# A nanobody against a bacteriocin immunity protein

The surface this nanobody covers on its target, a bacterial bacteriocin immunity protein, is largely helical, with a run of acidic side chains beside leucine, glutamine, tryptophan and lysine.

Target sequence: MNNNKKNQYLEMFLDIADELLQEQKIKSRRDFSSRYLNKCSNYIGSLVYQDKKPSIASGWTLFVNLNRQKQLPQWQKKLSDTLYNMALKD

Starting nanobody: QVQLVESGGGLVRTGGSLRLSCAASGSISGSSRFKWYRQAPGLQREWIATISPSGSTYYASSVEGRFTGSRENEETVYLYLNNLEPEDTAVYYCEVFVIRSGQTYWGQGTQVTVSS

This is the structural model for those sequences.
Amino acid sequence: MNNNKKNQYLEMFLDIADELLQEQKIKSRRDFSSRYLNKCSNYIGSLVYQDKKPSIASGWTLFVNLNRQKQLPQWQKKLSDTLYNMALKD
Amino acid sequence: QVQLVESGGGLVRTGGSLRLSCAASGSISGSSRFKWYRQAPGLQREWIATISPSGSTYYASSVEGRFTGSRENEETVYLYLNNLEPEDTAVYYCEVFVIRSGQTYWGQGTQVTVSS
């Protein structure tokens, strides 16, 4: 089974990183991990390799960093909706 | 050398539909991220849609629910324009960001005109 179709939460993180890369706000996914997720630089790459979900906490950290820097308002909305829905499912 | 060509524009009546295409003339090495913009006369260019490398789509609020983007492959995407209104009259542009190279390319645009 193609696992990349099942991990939509990780895909959202990667899509946001690609937007920031295109806008030249970050230089790499390693830069994304440290500056936007407050994790070690290999965090997002490790999740991709292991096909694991980012933590819910890292999702809110990403939202806060985008919001504080007034970046990607359309992504802020989609991310917060996703996080709220994940919390409701709990 | 990537050259983008938009097509599918034209004149349509209010309530009508069009399909716009954006195709790269050469192969894109690696993943691509496409965006659609439009520019009406006298206005600033407006982002309207993004089509991610994974095929996920994102829209400006002004077009969400009416416009649908899709990806055929790394070189070609579409924008389906439904329930068109005169306010949708604009030149529609596509943009591709080639992630591996960090390069951005623009098309020449295709005119969409919506008559009342």

All structures here are modelled, so every binding effect is a prediction rather than a measurement.

Numbering is sequential along each chain, not by an antibody scheme. Numbered positions belong to the binder, and names such as D15 to the target. Each variant is built on the incumbent, the best design so far, and replaces it only if predicted to bind better.

## CDR2 and CDR3 along the helical face

Does Y to H at position 58, in CDR2, leave the target bound more firmly than the starting design does?

Result: No, less firmly, by prediction. Tyrosine hydrogen-bonds to D15 and rests against W75 and K78. The histidine variant cannot be placed reliably, so its contacts are unknown.

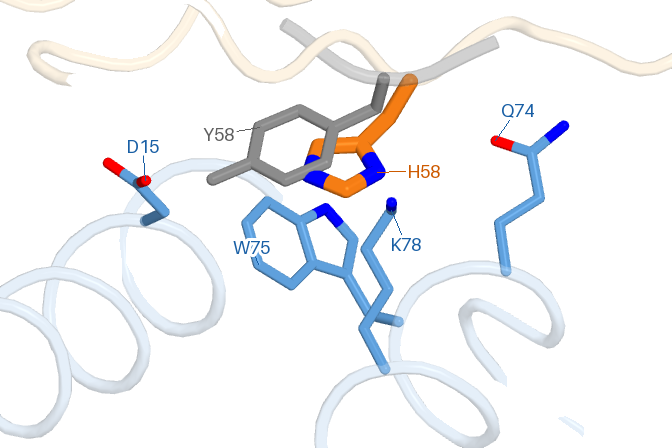
Y to H at position 58 near D15, W75 and K78, with the old side chain gray, the new one orange and target residues blue. Dashes in these pictures mark polar contacts in a single prediction; a bond that most other predictions lack is treated as absent in the text.

Would P to V at position 53 (CDR2) with F to W at position 97 (CDR3) bind better or worse?

Result: Worse, in the model. Proline grazes D15 and D18, while phenylalanine lies against L21 and Q22. The variant's placement is uncertain, and neither substitution can be singled out.

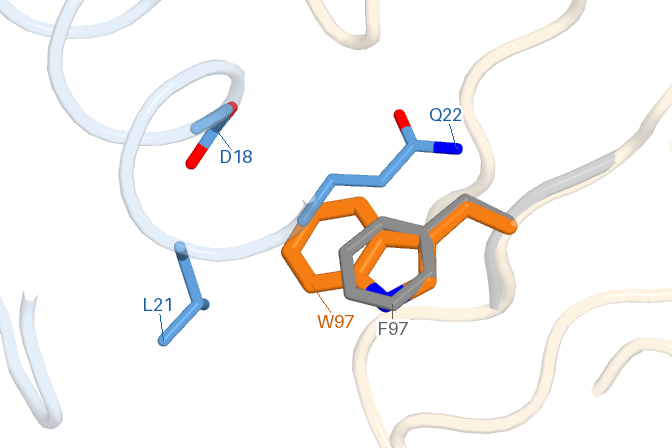
F to W at position 97, overlaid on the earlier pose, near D18, L21 and Q22.

Would S to R at position 54 with Y to Q at position 58, both in CDR2, change binding?

Result: Yes, predicted binding is stronger, and this becomes the incumbent. Serine only brushes E11, whereas arginine packs against E11 and L14 and forms salt bridges with D15 and D18, despite the like charge of nearby R29. Glutamine keeps W75 and K78 but loses the D15 hydrogen bond. Elsewhere, position 104 gains a bond to Q22 and position 33 loses some packing. Charge pairing plausibly helps, though the substitutions are not separated.

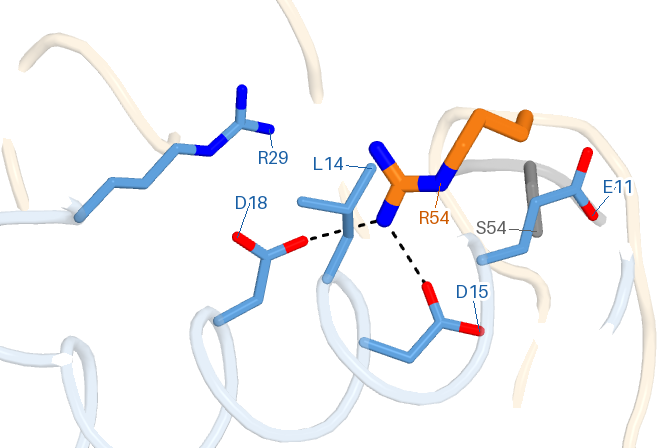
S to R at position 54 near E11, L14, D15, D18 and R29.

Is G to R at position 102, in CDR3, affinity-enhancing, affinity-reducing or neutral?

Result: Affinity-enhancing, as computed, and it is carried forward. Glycine makes no lasting contact. Arginine lies against L21 and hydrogen-bonds to the K27 backbone, suggesting that both its long stem and its polar tip contribute.

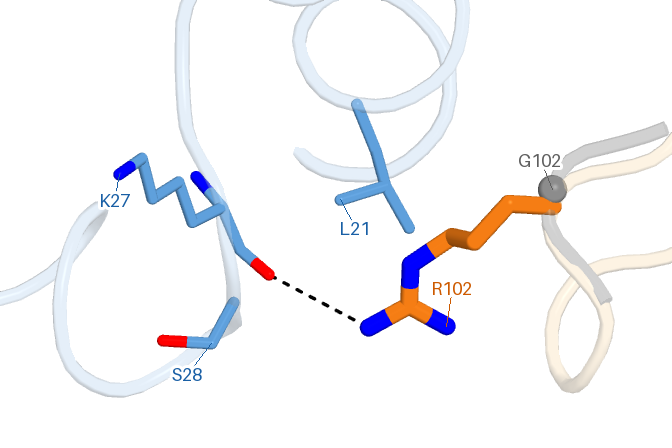
G to R at position 102 near L21, K27 and S28.

Does S to R at position 52 (CDR2) with E to Q at position 95 (CDR3) hold the target more firmly?

Result: No, far less firmly, in the prediction. Arginine turns a faint D15 contact into salt bridges with E11 and D15, and glutamine preserves the Q22 hydrogen bond. But the binder shifts, losing packing between position 47 and Q74 and between position 54 and E11. New salt bridges need not mean a better fit.

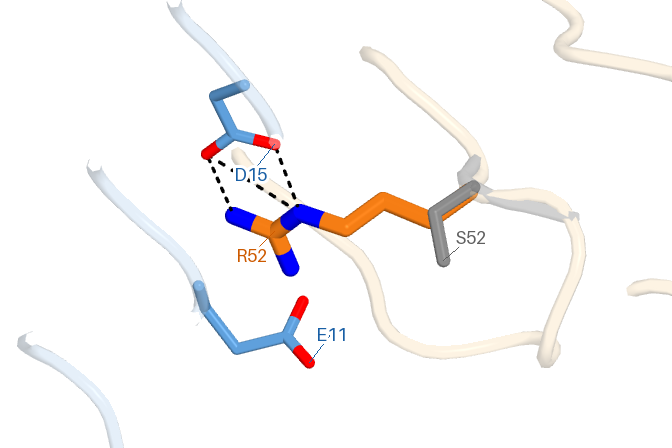
S to R at position 52 near E11 and D15, with the old binder overlaid on the new pose.

Would S to N at position 56 with Q to Y at position 58, both in CDR2, bind better or worse?

Result: Better, as modelled, and both enter the incumbent. Serine bonds only to D15, while asparagine's amide reaches E11 too. The restored tyrosine adds a hydrogen bond and packing at D15 while retaining W75 and K78. Either could account for the gain.

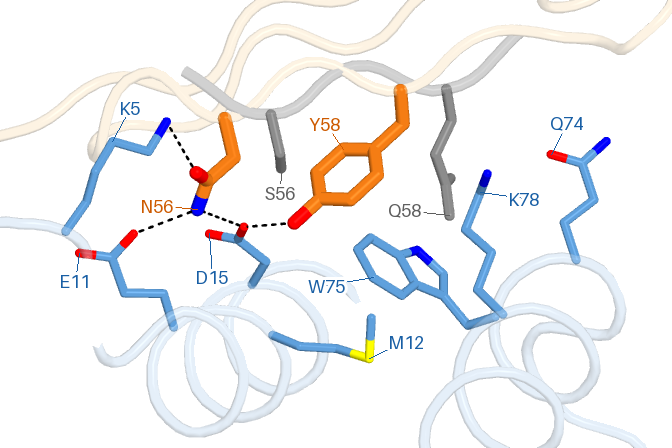
S to N at position 56 and Q to Y at position 58 near E11, D15, W75 and K78.

## CDR1 and CDR2 around D15 and E19

Would R to K at position 33, in CDR1, make any difference to binding?

Result: Essentially none is predicted, so arginine stays. Lysine keeps the E19 salt bridge and Q22 hydrogen bond and adds packing against D18 and E19. Either positive side chain seems to serve.

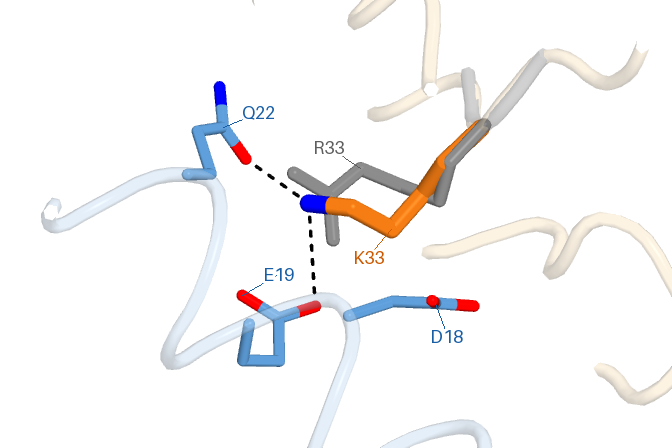
R to K at position 33 near D18, E19 and Q22.

How should N to G at position 56 with Y to S at position 58 be classified for affinity?

Result: Strongly affinity-reducing, by prediction. Glycine gives up the bonds to E11 and D15, and serine trades all of tyrosine's contacts for a light touch on K78. The serine at position 52 also loses its D15 bond, so the network around that aspartate appears to unravel.

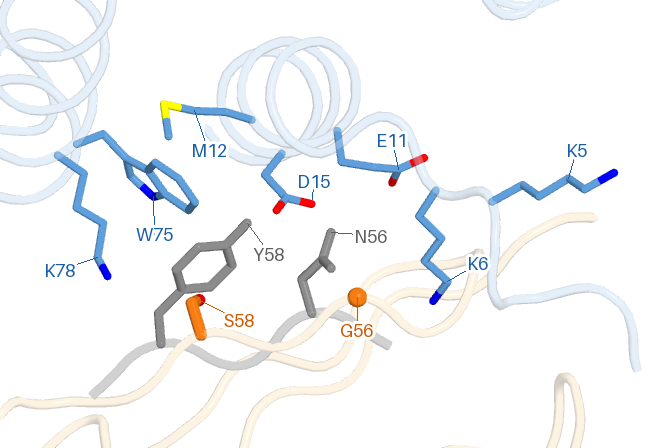
N to G at position 56 and Y to S at position 58 near E11, D15, W75 and K78.

Does Y to F at position 58 leave the target bound more firmly?

Result: No, the modelled hold is much weaker. Phenylalanine packs against M12 and W75 but loses D15 and K78, and position 52 loses its D15 bond too. Only a hydroxyl has gone, which suggests that it anchors the ring at D15.

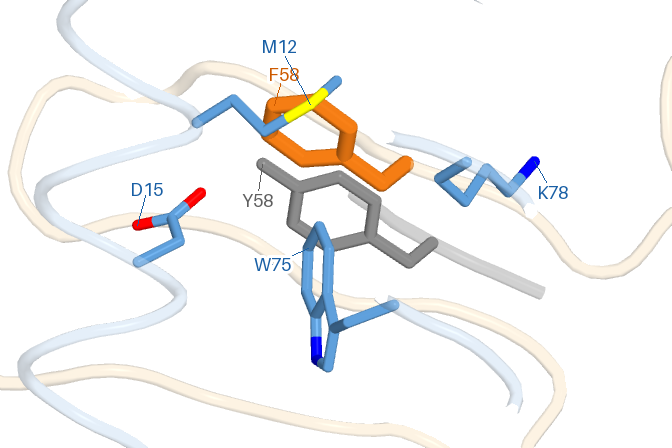
Y to F at position 58 near M12, D15, W75 and K78.

Would S to Y at position 52 bind better or worse than the incumbent?

Result: Far worse, as computed. Replacing serine's single D15 bond, tyrosine packs against D15, E19 and W75 and hydrogen-bonds to the latter two. Position 58, however, loses its hold on D15. The bulky ring probably crowds out that interaction.

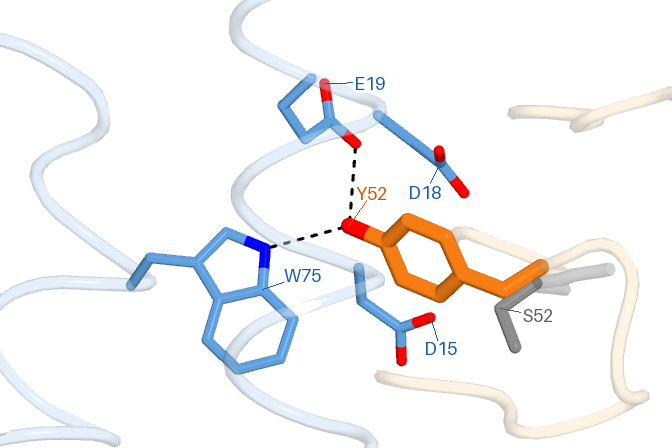
S to Y at position 52 near D15, E19 and W75.

Would K to H at position 35, in CDR1, alter binding?

Result: Yes, weaker binding is expected. Histidine, shorter and mostly uncharged, loses the E19 salt bridge and only skims W75. The binder moves, gaining W75 packing through positions 33 and 47 but losing Q22 bonds from positions 33 and 95.

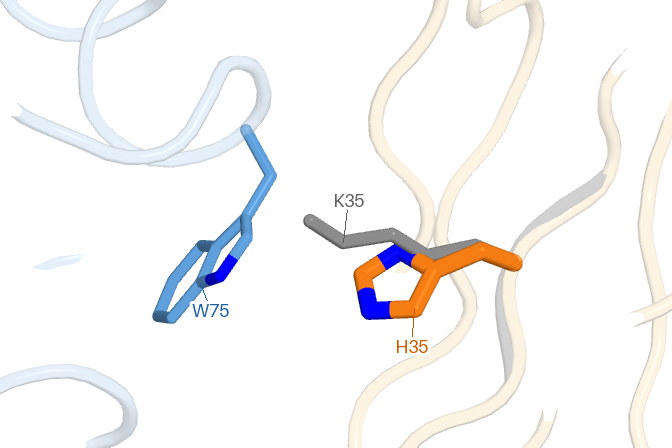
K to H at position 35 near W75, with the old binder overlaid on the new pose.

## The three loops, from E11 to K27

Is E to D at position 95 with R to L at position 102 enhancing, reducing or neutral for affinity?

Result: Sharply reducing, in the model. Aspartate, one carbon shorter, no longer reaches Q22. Leucine keeps the L21 packing but cannot donate a side-chain hydrogen bond to the K27 backbone. Either loss may matter.

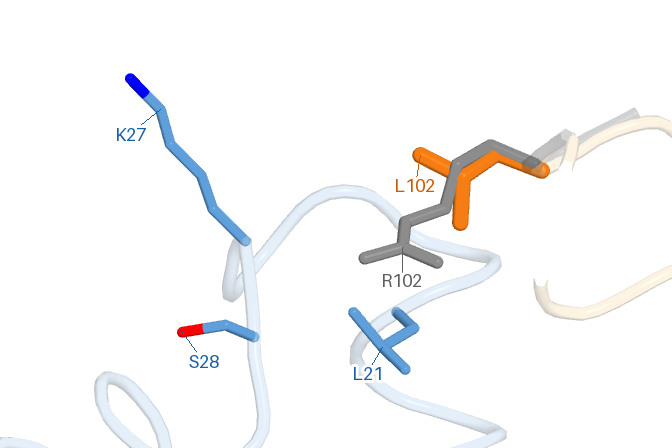
R to L at position 102 near L21, K27 and S28.

Does S to R at position 52 with R to N at position 54 give a firmer hold?

Result: No, a far looser one is predicted. Arginine at position 52 takes over the D15 and D18 salt bridges, while asparagine at position 54 only bonds to E11. Position 56 loses both hydrogen bonds. Relocating the charge apparently disrupts the neighbouring contacts.

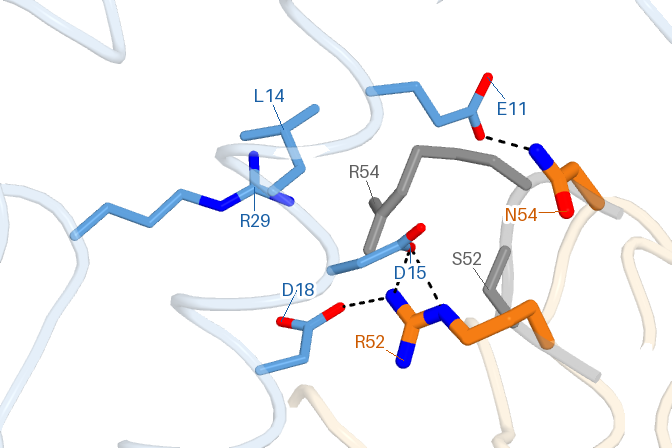
S to R at position 52 and R to N at position 54 near E11, D15 and D18.

Would K to Y at position 35 bind better or worse?

Result: Much worse, by computation. Tyrosine exchanges the E19 salt bridge for a Q22 hydrogen bond, and positions 97 and 102 come away from L21. As with histidine, a ring seems a poor substitute for lysine's flexible positive charge.

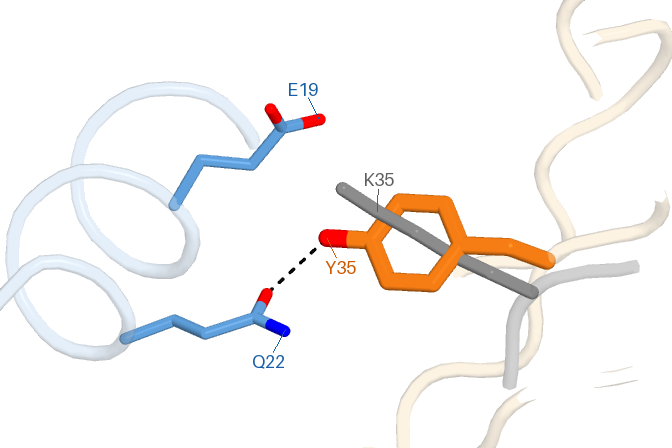
K to Y at position 35 near E19 and Q22.

Would R to D at position 33 affect binding?

Result: Yes, predicted binding weakens. The E19 salt bridge and Q22 bond give way to two negative charges facing each other, aspartate and E19. Repulsion may explain the accompanying shift, in which position 54 gains a salt bridge to E11 but position 95 loses Q22 and position 97 loses L21.

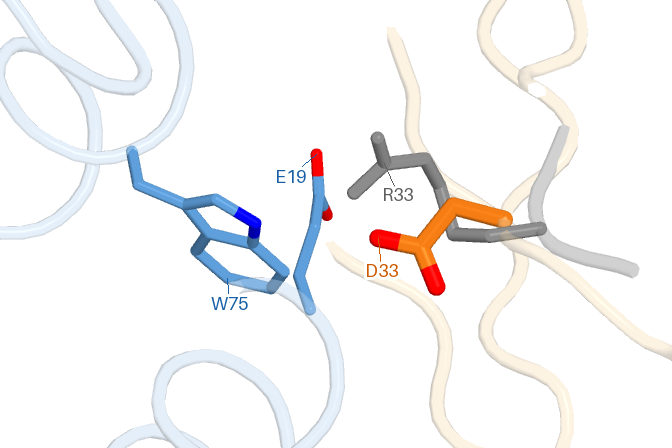
R to D at position 33 near E19 and W75, with the old binder overlaid on the new pose.

How does N to E at position 56 with Y to F at position 58 classify for affinity?

Result: Markedly affinity-reducing, as modelled. Glutamate abandons E11 and D15 for a salt bridge with K78, and phenylalanine keeps W75 and K78 but not D15. Since phenylalanine alone is already very costly, glutamate's own effect is unclear.

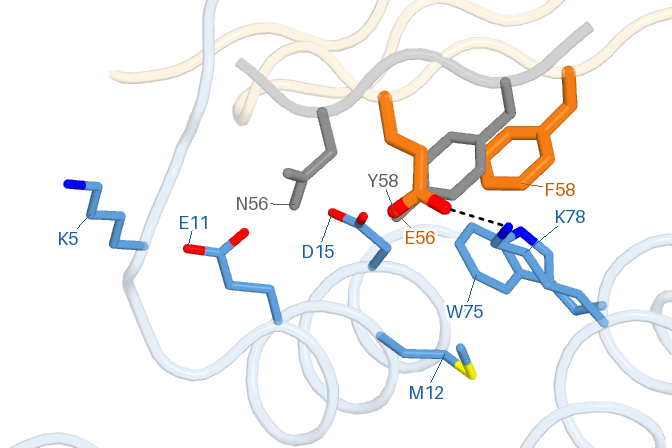
N to E at position 56 and Y to F at position 58 near E11, D15, W75 and K78.

Does S to M at position 52 with Y to T at position 59, both in CDR2, bind the target more firmly?

Result: No, much less firmly, by prediction. Methionine touches D15 without serine's hydrogen bond, and position 59, previously free of steady contacts, bonds to K78 through backbone. The binder shifts, gaining salt bridges to E11 and K78 but loosening at L21 and Q22. Bulk at position 52 is again a suspect, though not isolated here.

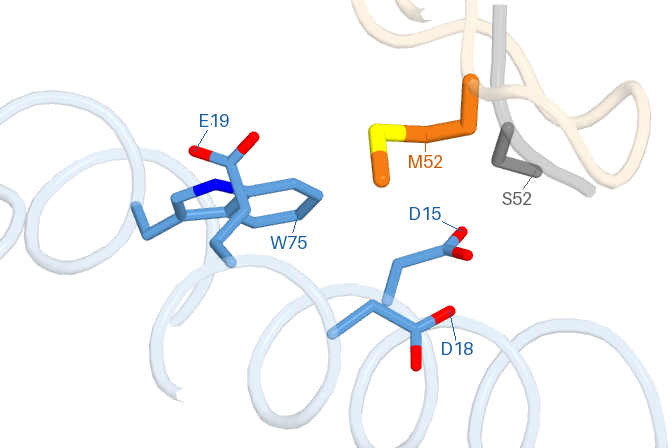
S to M at position 52 near D15, D18, E19 and W75.

Would I to L at position 99, in CDR3, bind better or worse?

Result: Neither; predicted binding is about the same, and isoleucine stays. Both isomers pack against D18, and the loss of L21 packing at position 102 carries no evident cost.

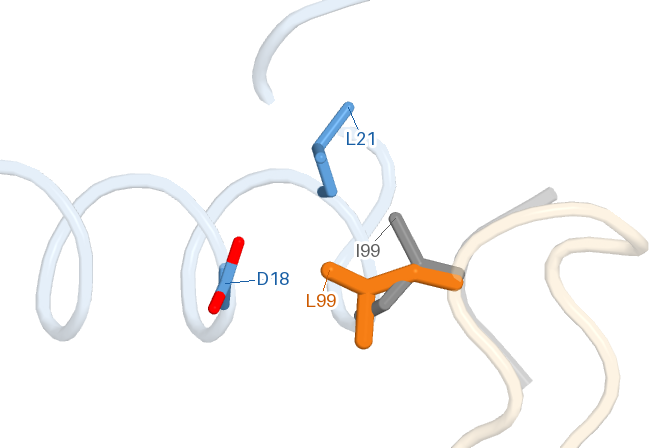
I to L at position 99 near D18 and L21.

## The interface as a whole

The best design carries S to R at position 54, S to N at position 56 and G to R at position 102, with the original tyrosine back at position 58. It is predicted to bind far better than the start, through a confidently modelled interface.

Final sequence: QVQLVESGGGLVRTGGSLRLSCAASGSISGSSRFKWYRQAPGLQREWIATISPRGNTYYASSVEGRFTGSRENEETVYLYLNNLEPEDTAVYYCEVFVIRSRQTYWGQGTQVTVSS

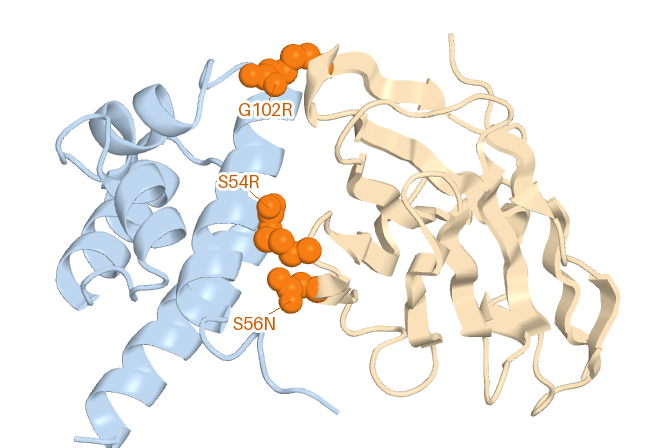
The final complex, with the target pale blue, the binder pale orange and side chains that differ from the start as orange spheres.

The predictions favor positive charges and hydrogen-bond donors facing the acidic helix: arginine or lysine at position 33 and lysine at position 35 for E19, and arginine at position 54 for D15 and D18. Around D15, they favor a small serine at position 52, asparagine at position 56 and tyrosine, with its hydroxyl, at position 58. In CDR3, the favored design has glutamate at position 95 reaching Q22, phenylalanine at position 97 against L21, isoleucine or leucine at position 99, and arginine at position 102 spanning L21 and the K27 backbone.

They argue against bulk at position 52, rings at position 35, negative charge at position 33, and new contacts bought by breaking the hydrogen bonds around D15.